# Mutations in a minibinder against a terminase small subunit

The target is the terminase small subunit of Frigoriglobus tundricola.

Target sequence: MALNSRQLRFIAAYLQGLREGTPCATTAYLSAGYRASRESAHASASRLLASEPVQQLVRPAAQAIEAARLQQVRGLEAMRDQIMEQYGSAPVHTE

Starting binder sequence: NLKEVKKEVKEAKEELEELIEEVEESENEQLKEMKKIAKIAVEHADELKDSKDSEEAFLSYAAVLGFLRFVIELLKELMEEEEEEEEQ

The predicted pose of the binder on its target:
Amino acid sequence: MALNSRQLRFIAAYLQGLREGTPCATTAYLSAGYRASRESAHASASRLLASEPVQQLVRPAAQAIEAARLQQVRGLEAMRDQIMEQYGSAPVHTE
Amino acid sequence: NLKEVKKEVKEAKEELEELIEEVEESENEQLKEMKKIAKIAVEHADELKDSKDSEEAFLSYAAVLGFLRFVIELLKELMEEEEEEEEQ
């Protein structure tokens, strides 16, 4: 795997944004130190994010972040559904 | 199965924490940046919670385990590359 320090800096910044719920490849690209106008940075960041060396690390990291987010959402939905069943507004057996 | 994946996450987290300490002093730019990513992985392992739904817990632990293992593999690879340069 051939990831240089700038690519790793890009990944770290992108993952921080993903954890905060506001992922932005363009912002991560610029913060990693690539010299570009914002317009050209958008295209370059998208290509970098989609590249296989970057995705090999981003993909498993994003899966972990998404799993944590889904666990939180499902916990809230289960609570809502339990309340709805107690007041008779939803089918009892489907969960 | 959930018991097994919880054990594997704990072991991987501990291994990654040890690797982070080993590279803490490094001036190698790749290792410094990889350390930041490794700390993110450890944080996600620390944030895992028991859940009443064992399938949900298993999926969460498994996802974090995959992240931890990939980071460990990468970090070891970078450390080995640094050592090989010293031997040559």

All structures and outcomes here are computed predictions, and none has been tested experimentally.

## Glu33 to Pro

Binder Glu33, in helix 2, lies against target Leu8 and forms a salt bridge with Arg9. The mutant is a poorer predicted binder than its parent (the best design so far, here the starting one) and has no reliable pose. Proline removes the charge and probably distorts the helix.

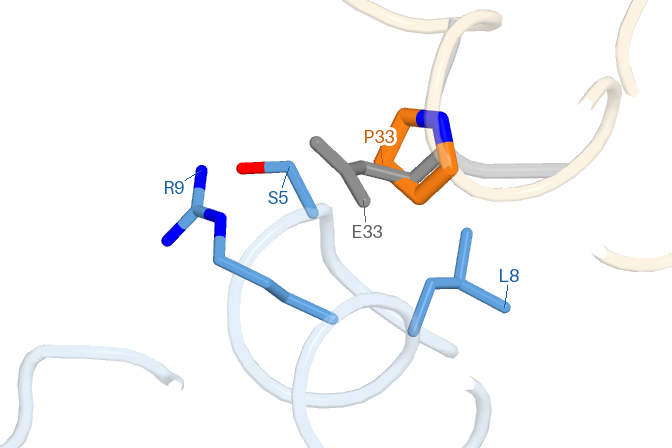
Glu33 to Pro overlaid on the parent's pose, with the old side chain gray, the new one orange and target Ser5, Leu8 and Arg9 blue. Each close-up shows one of several predicted models, with close polar atoms joined by dashes; some don't hold up in repeat predictions, and the text doesn't count them.

## Glu47 to Lys

Binder Glu47, also in helix 2, only grazes target Arg19. The mutant ranks lower, and its placement is uncertain. A positive charge near the arginine may be unfavorable even without close contact.

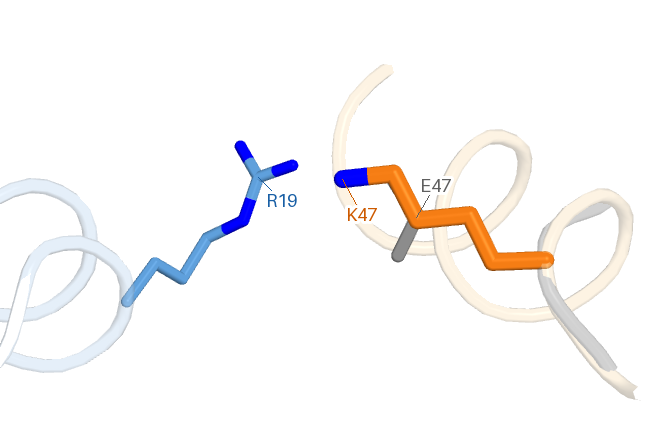
Glu47 to Lys overlaid on the parent's pose, beside target Arg19.

## Gln30 to Trp

Gln30, in binder helix 2, hydrogen-bonds to the backbone of target Leu3 and touches Asn4, Ser5 and Leu8. The predicted effect is negative. No dependable pose emerges, perhaps because the bulky indole cannot reproduce glutamine's fit against the backbone.

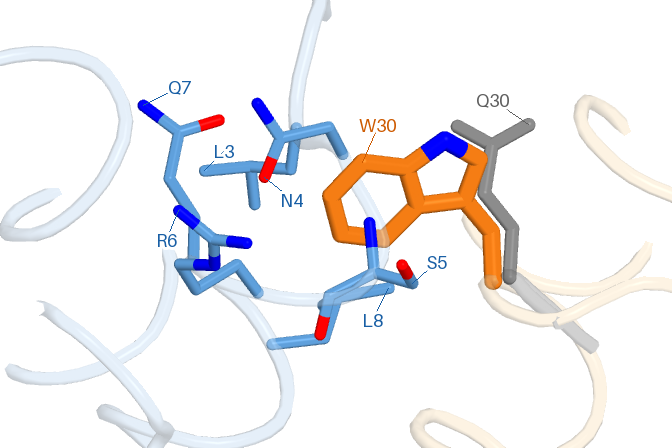
Gln30 to Trp overlaid on the parent's pose, with target Leu3 through Leu8.

## Ile37 to Phe

Ile37, in binder helix 2, meets a hydrophobic patch of target Ile11, Ala12 and Leu57. The mutant is predicted to bind worse and cannot be positioned with confidence. Phenylalanine is also nonpolar, so size or shape is the likely problem.

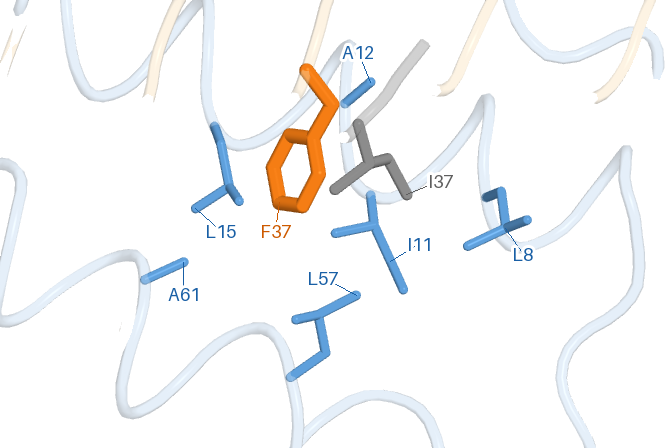
Ile37 to Phe among target Leu8, Ile11, Ala12, Leu15, Leu57 and Ala61.

## Leu74 to Tyr

Leu74, in binder helix 3, contacts target Met1 and Leu57. The mutant is a far better predicted binder and becomes the parent. Tyr74 rests against Met1 and Leu3 and hydrogen-bonds to the Leu3 backbone, while binder Ala63 gains contact with target Gln63. A large ring with a polar tip plausibly suits the target's N-terminal loop, which offers both hydrophobic side chains and exposed backbone.

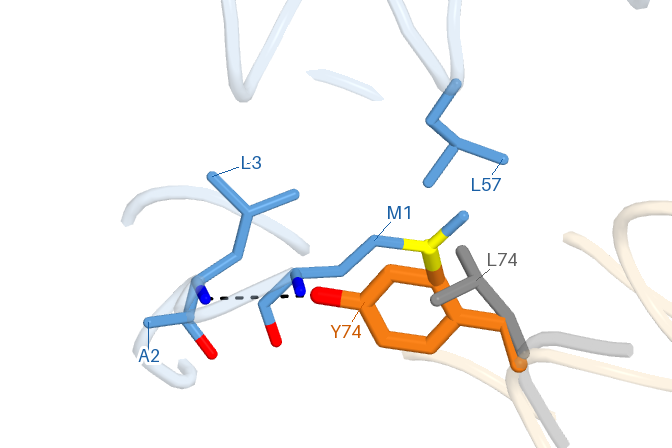
Leu74 to Tyr with target Met1, Ala2, Leu3 and Leu57.

## Ile37 to Thr and Val71 to Ile

Binder Ile37 covers target Ile11, Ala12 and Leu57, while Val71 in helix 3 only brushes Leu57. The double mutant ranks far lower, with no trustworthy pose. A smaller, polar threonine may fit the hydrophobic patch badly, but crowding by Ile71 cannot be excluded.

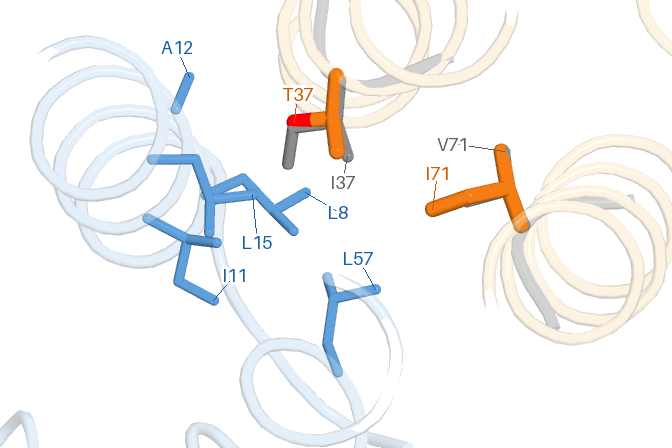
Ile37 to Thr and Val71 to Ile overlaid on the parent's pose, near target Ile11, Ala12 and Leu57.

## Ser51 to Val and Ala63 to Lys

Ser51, in a binder loop, has marginal contact with target Gln71, and Ala63 in helix 3 touches target Gln63 and Ala64. The mutant is superior by the score, and both mutations carry forward. Val51 now leans against Gln71, and Lys63 lies along target Gln63. Either closer packing in the loop or a longer, polar side chain beside the glutamine could help; this mutant cannot separate them.

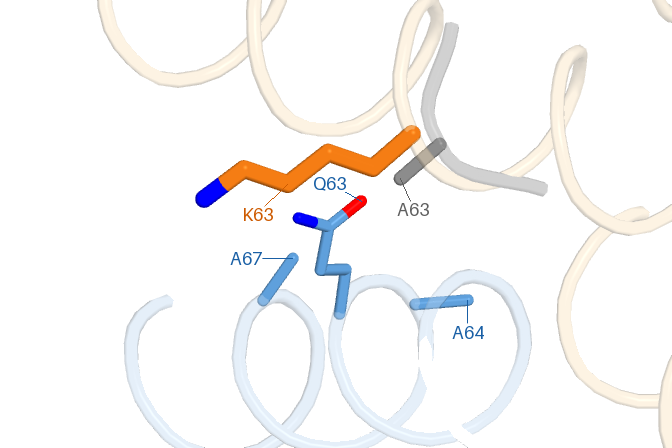
Ala63 to Lys with target Gln63, Ala64 and Ala67.

## Glu56 to Asp and Tyr74 to Val

Glu56, in binder helix 3, forms a salt bridge with target Arg74. Binder Tyr74 contacts target Met1 and, in this parent, hydrogen-bonds to the Met1 and Leu3 backbone. The mutant is predicted to bind worse.

Asp56 keeps the salt bridge and adds a backbone hydrogen bond with target Gln71. Val74 touches only Met1 and makes neither of tyrosine's bonds, although binder Glu77 picks up one to Met1. Losing the tyrosine is the likelier cause, but neither mutation is tested alone.

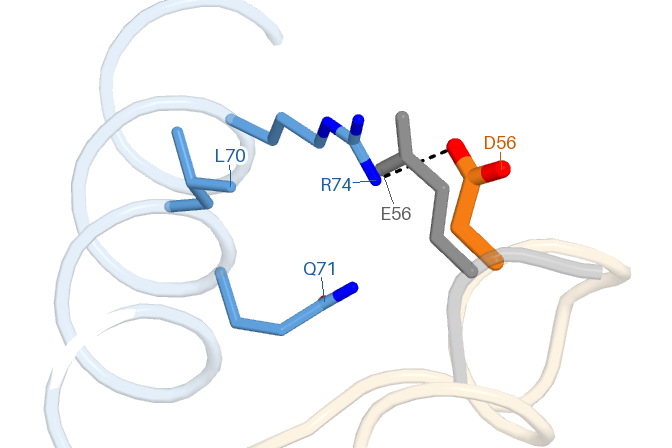
Glu56 to Asp with target Leu70, Gln71 and Arg74.

## Lys63 to Leu

Binder Lys63 lies along target Gln63. The mutant is inferior by the score. Leu63 touches both Gln63 and Ala64, while binder Val64 loses contact with target Ala64. A purely nonpolar side chain may be a poor neighbor for the glutamine.

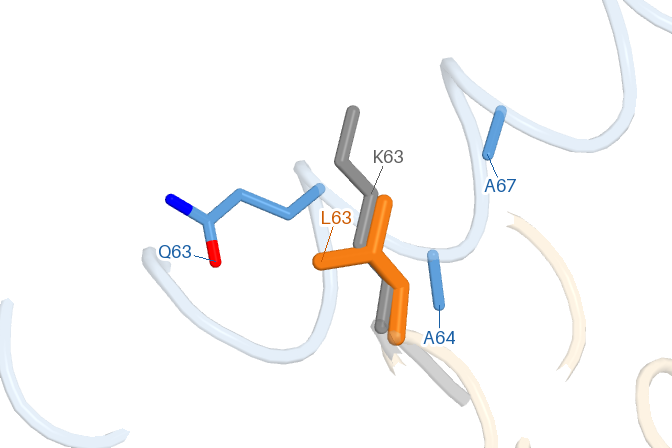
Lys63 to Leu with target Gln63, Ala64 and Ala67.

## Glu43 to Asp

Glu43, in binder helix 2, forms a salt bridge with target Arg19. The predicted effect is neutral, and the parent is kept. Asp43 makes the same bridge, so the shorter side chain appears to be tolerated.

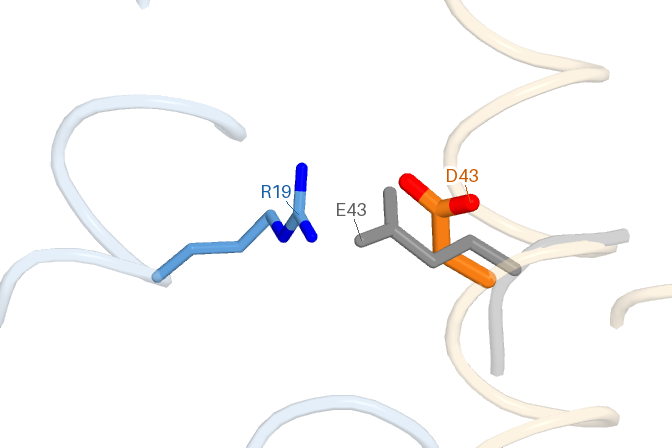
Glu43 to Asp beside target Arg19.

## Lys63 to Ser and Phe70 to Tyr

Binder Lys63 contacts target Gln63, and Phe70 in helix 3 spans Met1, Gln56, Leu57 and Pro60. The mutant ranks about level with the parent, which stays. Ser63 touches target Ala64 instead of Gln63, and Tyr70 retains all the ring's partners except Met1. Both may be tolerated, or their effects may cancel.

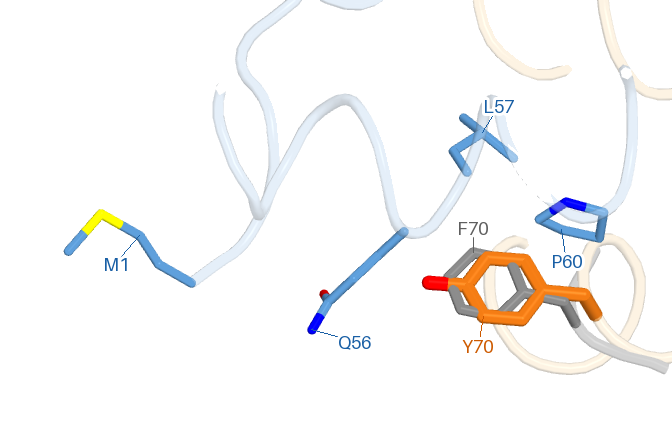
Phe70 to Tyr with target Met1, Gln56, Leu57 and Pro60.

## Phe67 to Tyr

Phe67, in binder helix 3, sits against target Pro60, Ala61 and Ala64. The mutant is a much poorer predicted binder. Tyr67 keeps those neighbors, but binder Ile37 loses target Leu57 and binder Ser60 loses its hydrogen bond to Gln71. New contacts with target Arg19 do not compensate. The hydroxyl probably fits this nonpolar surface badly and shifts the binder.

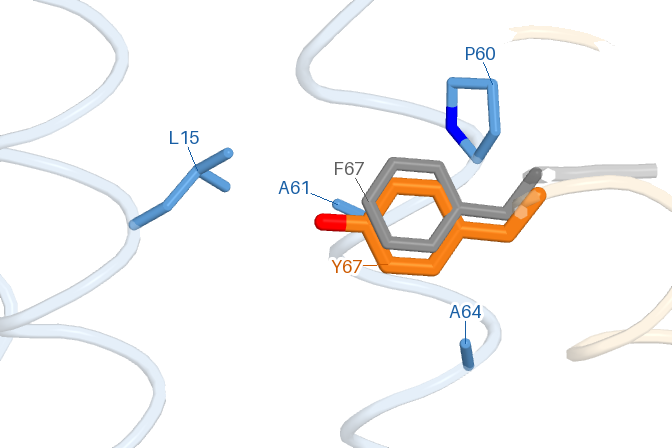
Phe67 to Tyr with target Leu15, Pro60, Ala61 and Ala64.

## Ile37 to Val and Ser60 to Ile

Binder Ile37 contacts target Ile11, Ala12 and Leu57, and Ser60 in helix 3 hydrogen-bonds to Gln71. The predicted effect is strongly negative. Val37 no longer reaches Ile11, Ile60 presses against target Ala67 and Gln71 without the hydrogen bond, and binder Lys36 comes close to the like-charged target Arg9. An underfilled patch at 37, excess bulk at 60, or both could be responsible.

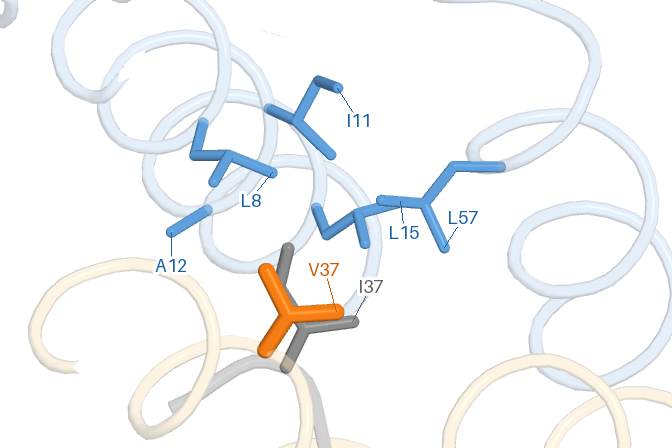
Ile37 to Val with target Leu8, Ile11, Ala12, Leu15 and Leu57.

## Lys63 to Ala

Binder Lys63, next to target Gln63, reverts to its starting residue while Val51 remains. The mutant ranks far lower. Ala63 touches target Gln63 and Ala64, so the contacts alone do not explain the drop. The reversion suggests that lysine supplied the earlier gain, and the leucine and serine mutants are consistent with a preference for polarity here.

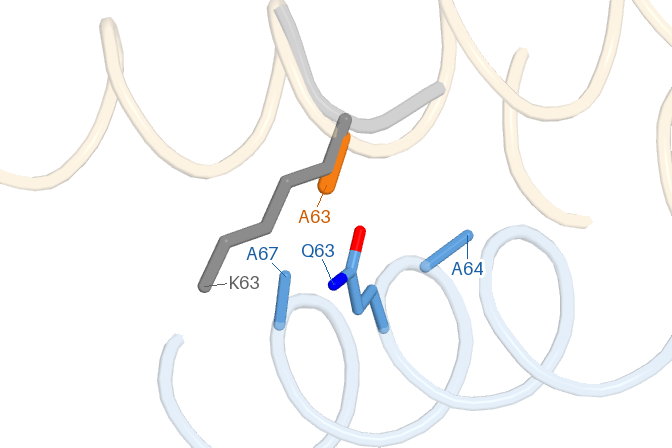
Lys63 to Ala with target Gln63, Ala64 and Ala67.

## Phe70 to Arg

Binder Phe70 touches target Met1, Gln56, Leu57 and Pro60. The mutant is predicted to bind better and becomes the parent. Arg70 keeps the Pro60 contact and hydrogen-bonds to the Gln56 backbone. Binder Tyr74 gains target Leu57 but gives up its hydrogen bond to Leu3, while binder Leu78 and Glu81 engage Met1, the latter through a hydrogen bond to its backbone. Arginine's reach to a backbone carbonyl, together with this repacking, may account for the gain.

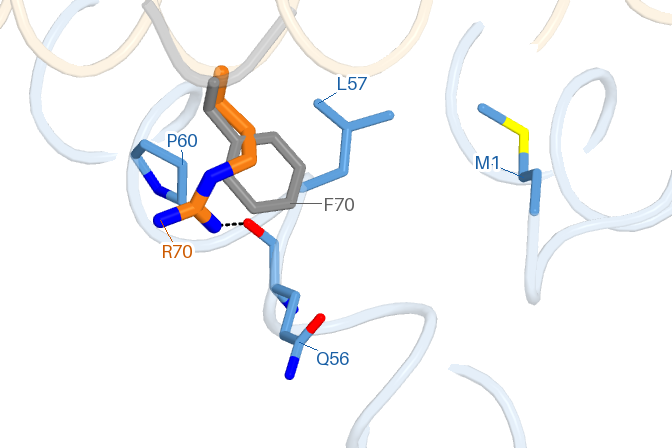
Phe70 to Arg with target Met1, Gln56, Leu57 and Pro60.

## Glu43 to Ile

Binder Glu43 still pairs with target Arg19. The mutant is comparable by the score and is not carried forward. Ile43 cannot form the salt bridge and scarcely reaches the arginine, suggesting that this charge pair contributes little.

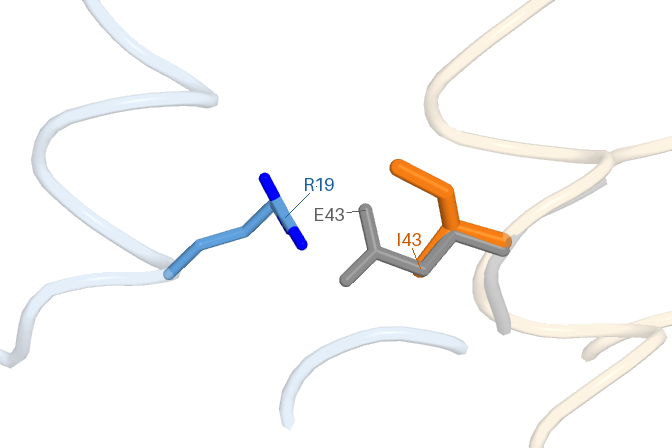
Glu43 to Ile beside target Arg19.

## Ser60 to Ala

Binder Ser60 hydrogen-bonds to target Gln71. Predicted binding is essentially unchanged, and the parent is retained. Ala60 touches Gln71 without that bond, so the hydroxyl appears dispensable when the side chain stays small.

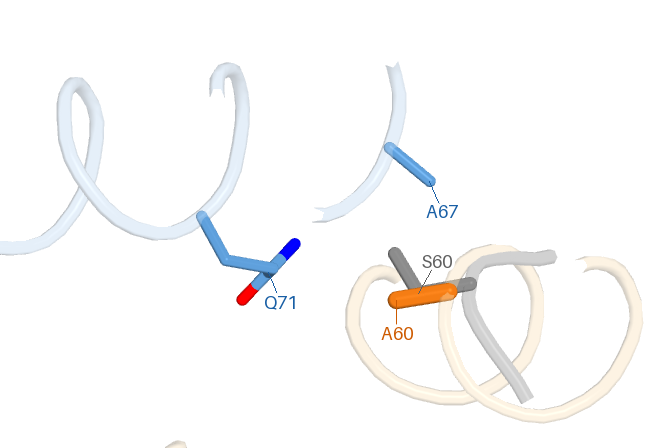
Ser60 to Ala with target Ala67 and Gln71.

## The final design and what the predictions favor

The best design combines Ser51 to Val, Ala63 to Lys, Phe70 to Arg and Leu74 to Tyr. It ranks far above the start, and its interface is predicted with confidence.

Final binder sequence: NLKEVKKEVKEAKEELEELIEEVEESENEQLKEMKKIAKIAVEHADELKDVKDSEEAFLSYAKVLGFLRRVIEYLKELMEEEEEEEEQ

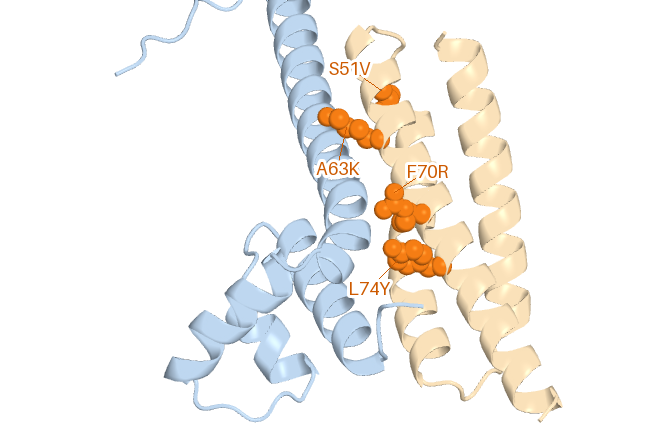
The final complex, with the target pale blue, the binder pale orange and side chains that differ from the start as orange spheres.

The predictions favor a closely fitted hydrophobic center: binder Ile37 against target Ile11, Ala12 and Leu57, and Phe67 against Pro60, Ala61 and Ala64. Every mutant altering either residue ranks lower, although the smaller replacements at 37 come with second mutations.

Around this center, they favor large side chains with polar ends: binder Tyr74 against target Met1, Leu3 and Leu57, Arg70 reaching the Gln56 backbone, and Lys63 beside target Gln63. Binder Gln30 at the Leu3 backbone and Glu33 at Arg9 are worth keeping, though each is tested against only one drastic replacement.

Binder position 43 accepts acidic or nonpolar residues, and position 60 accepts serine or alanine. Val51 has no demonstrated benefit of its own. The predictions disfavor proline at 33, tryptophan at 30, an aromatic ring at 37, a hydroxyl on the ring at 67, alanine or leucine at 63, and lysine at 47 near target Arg19.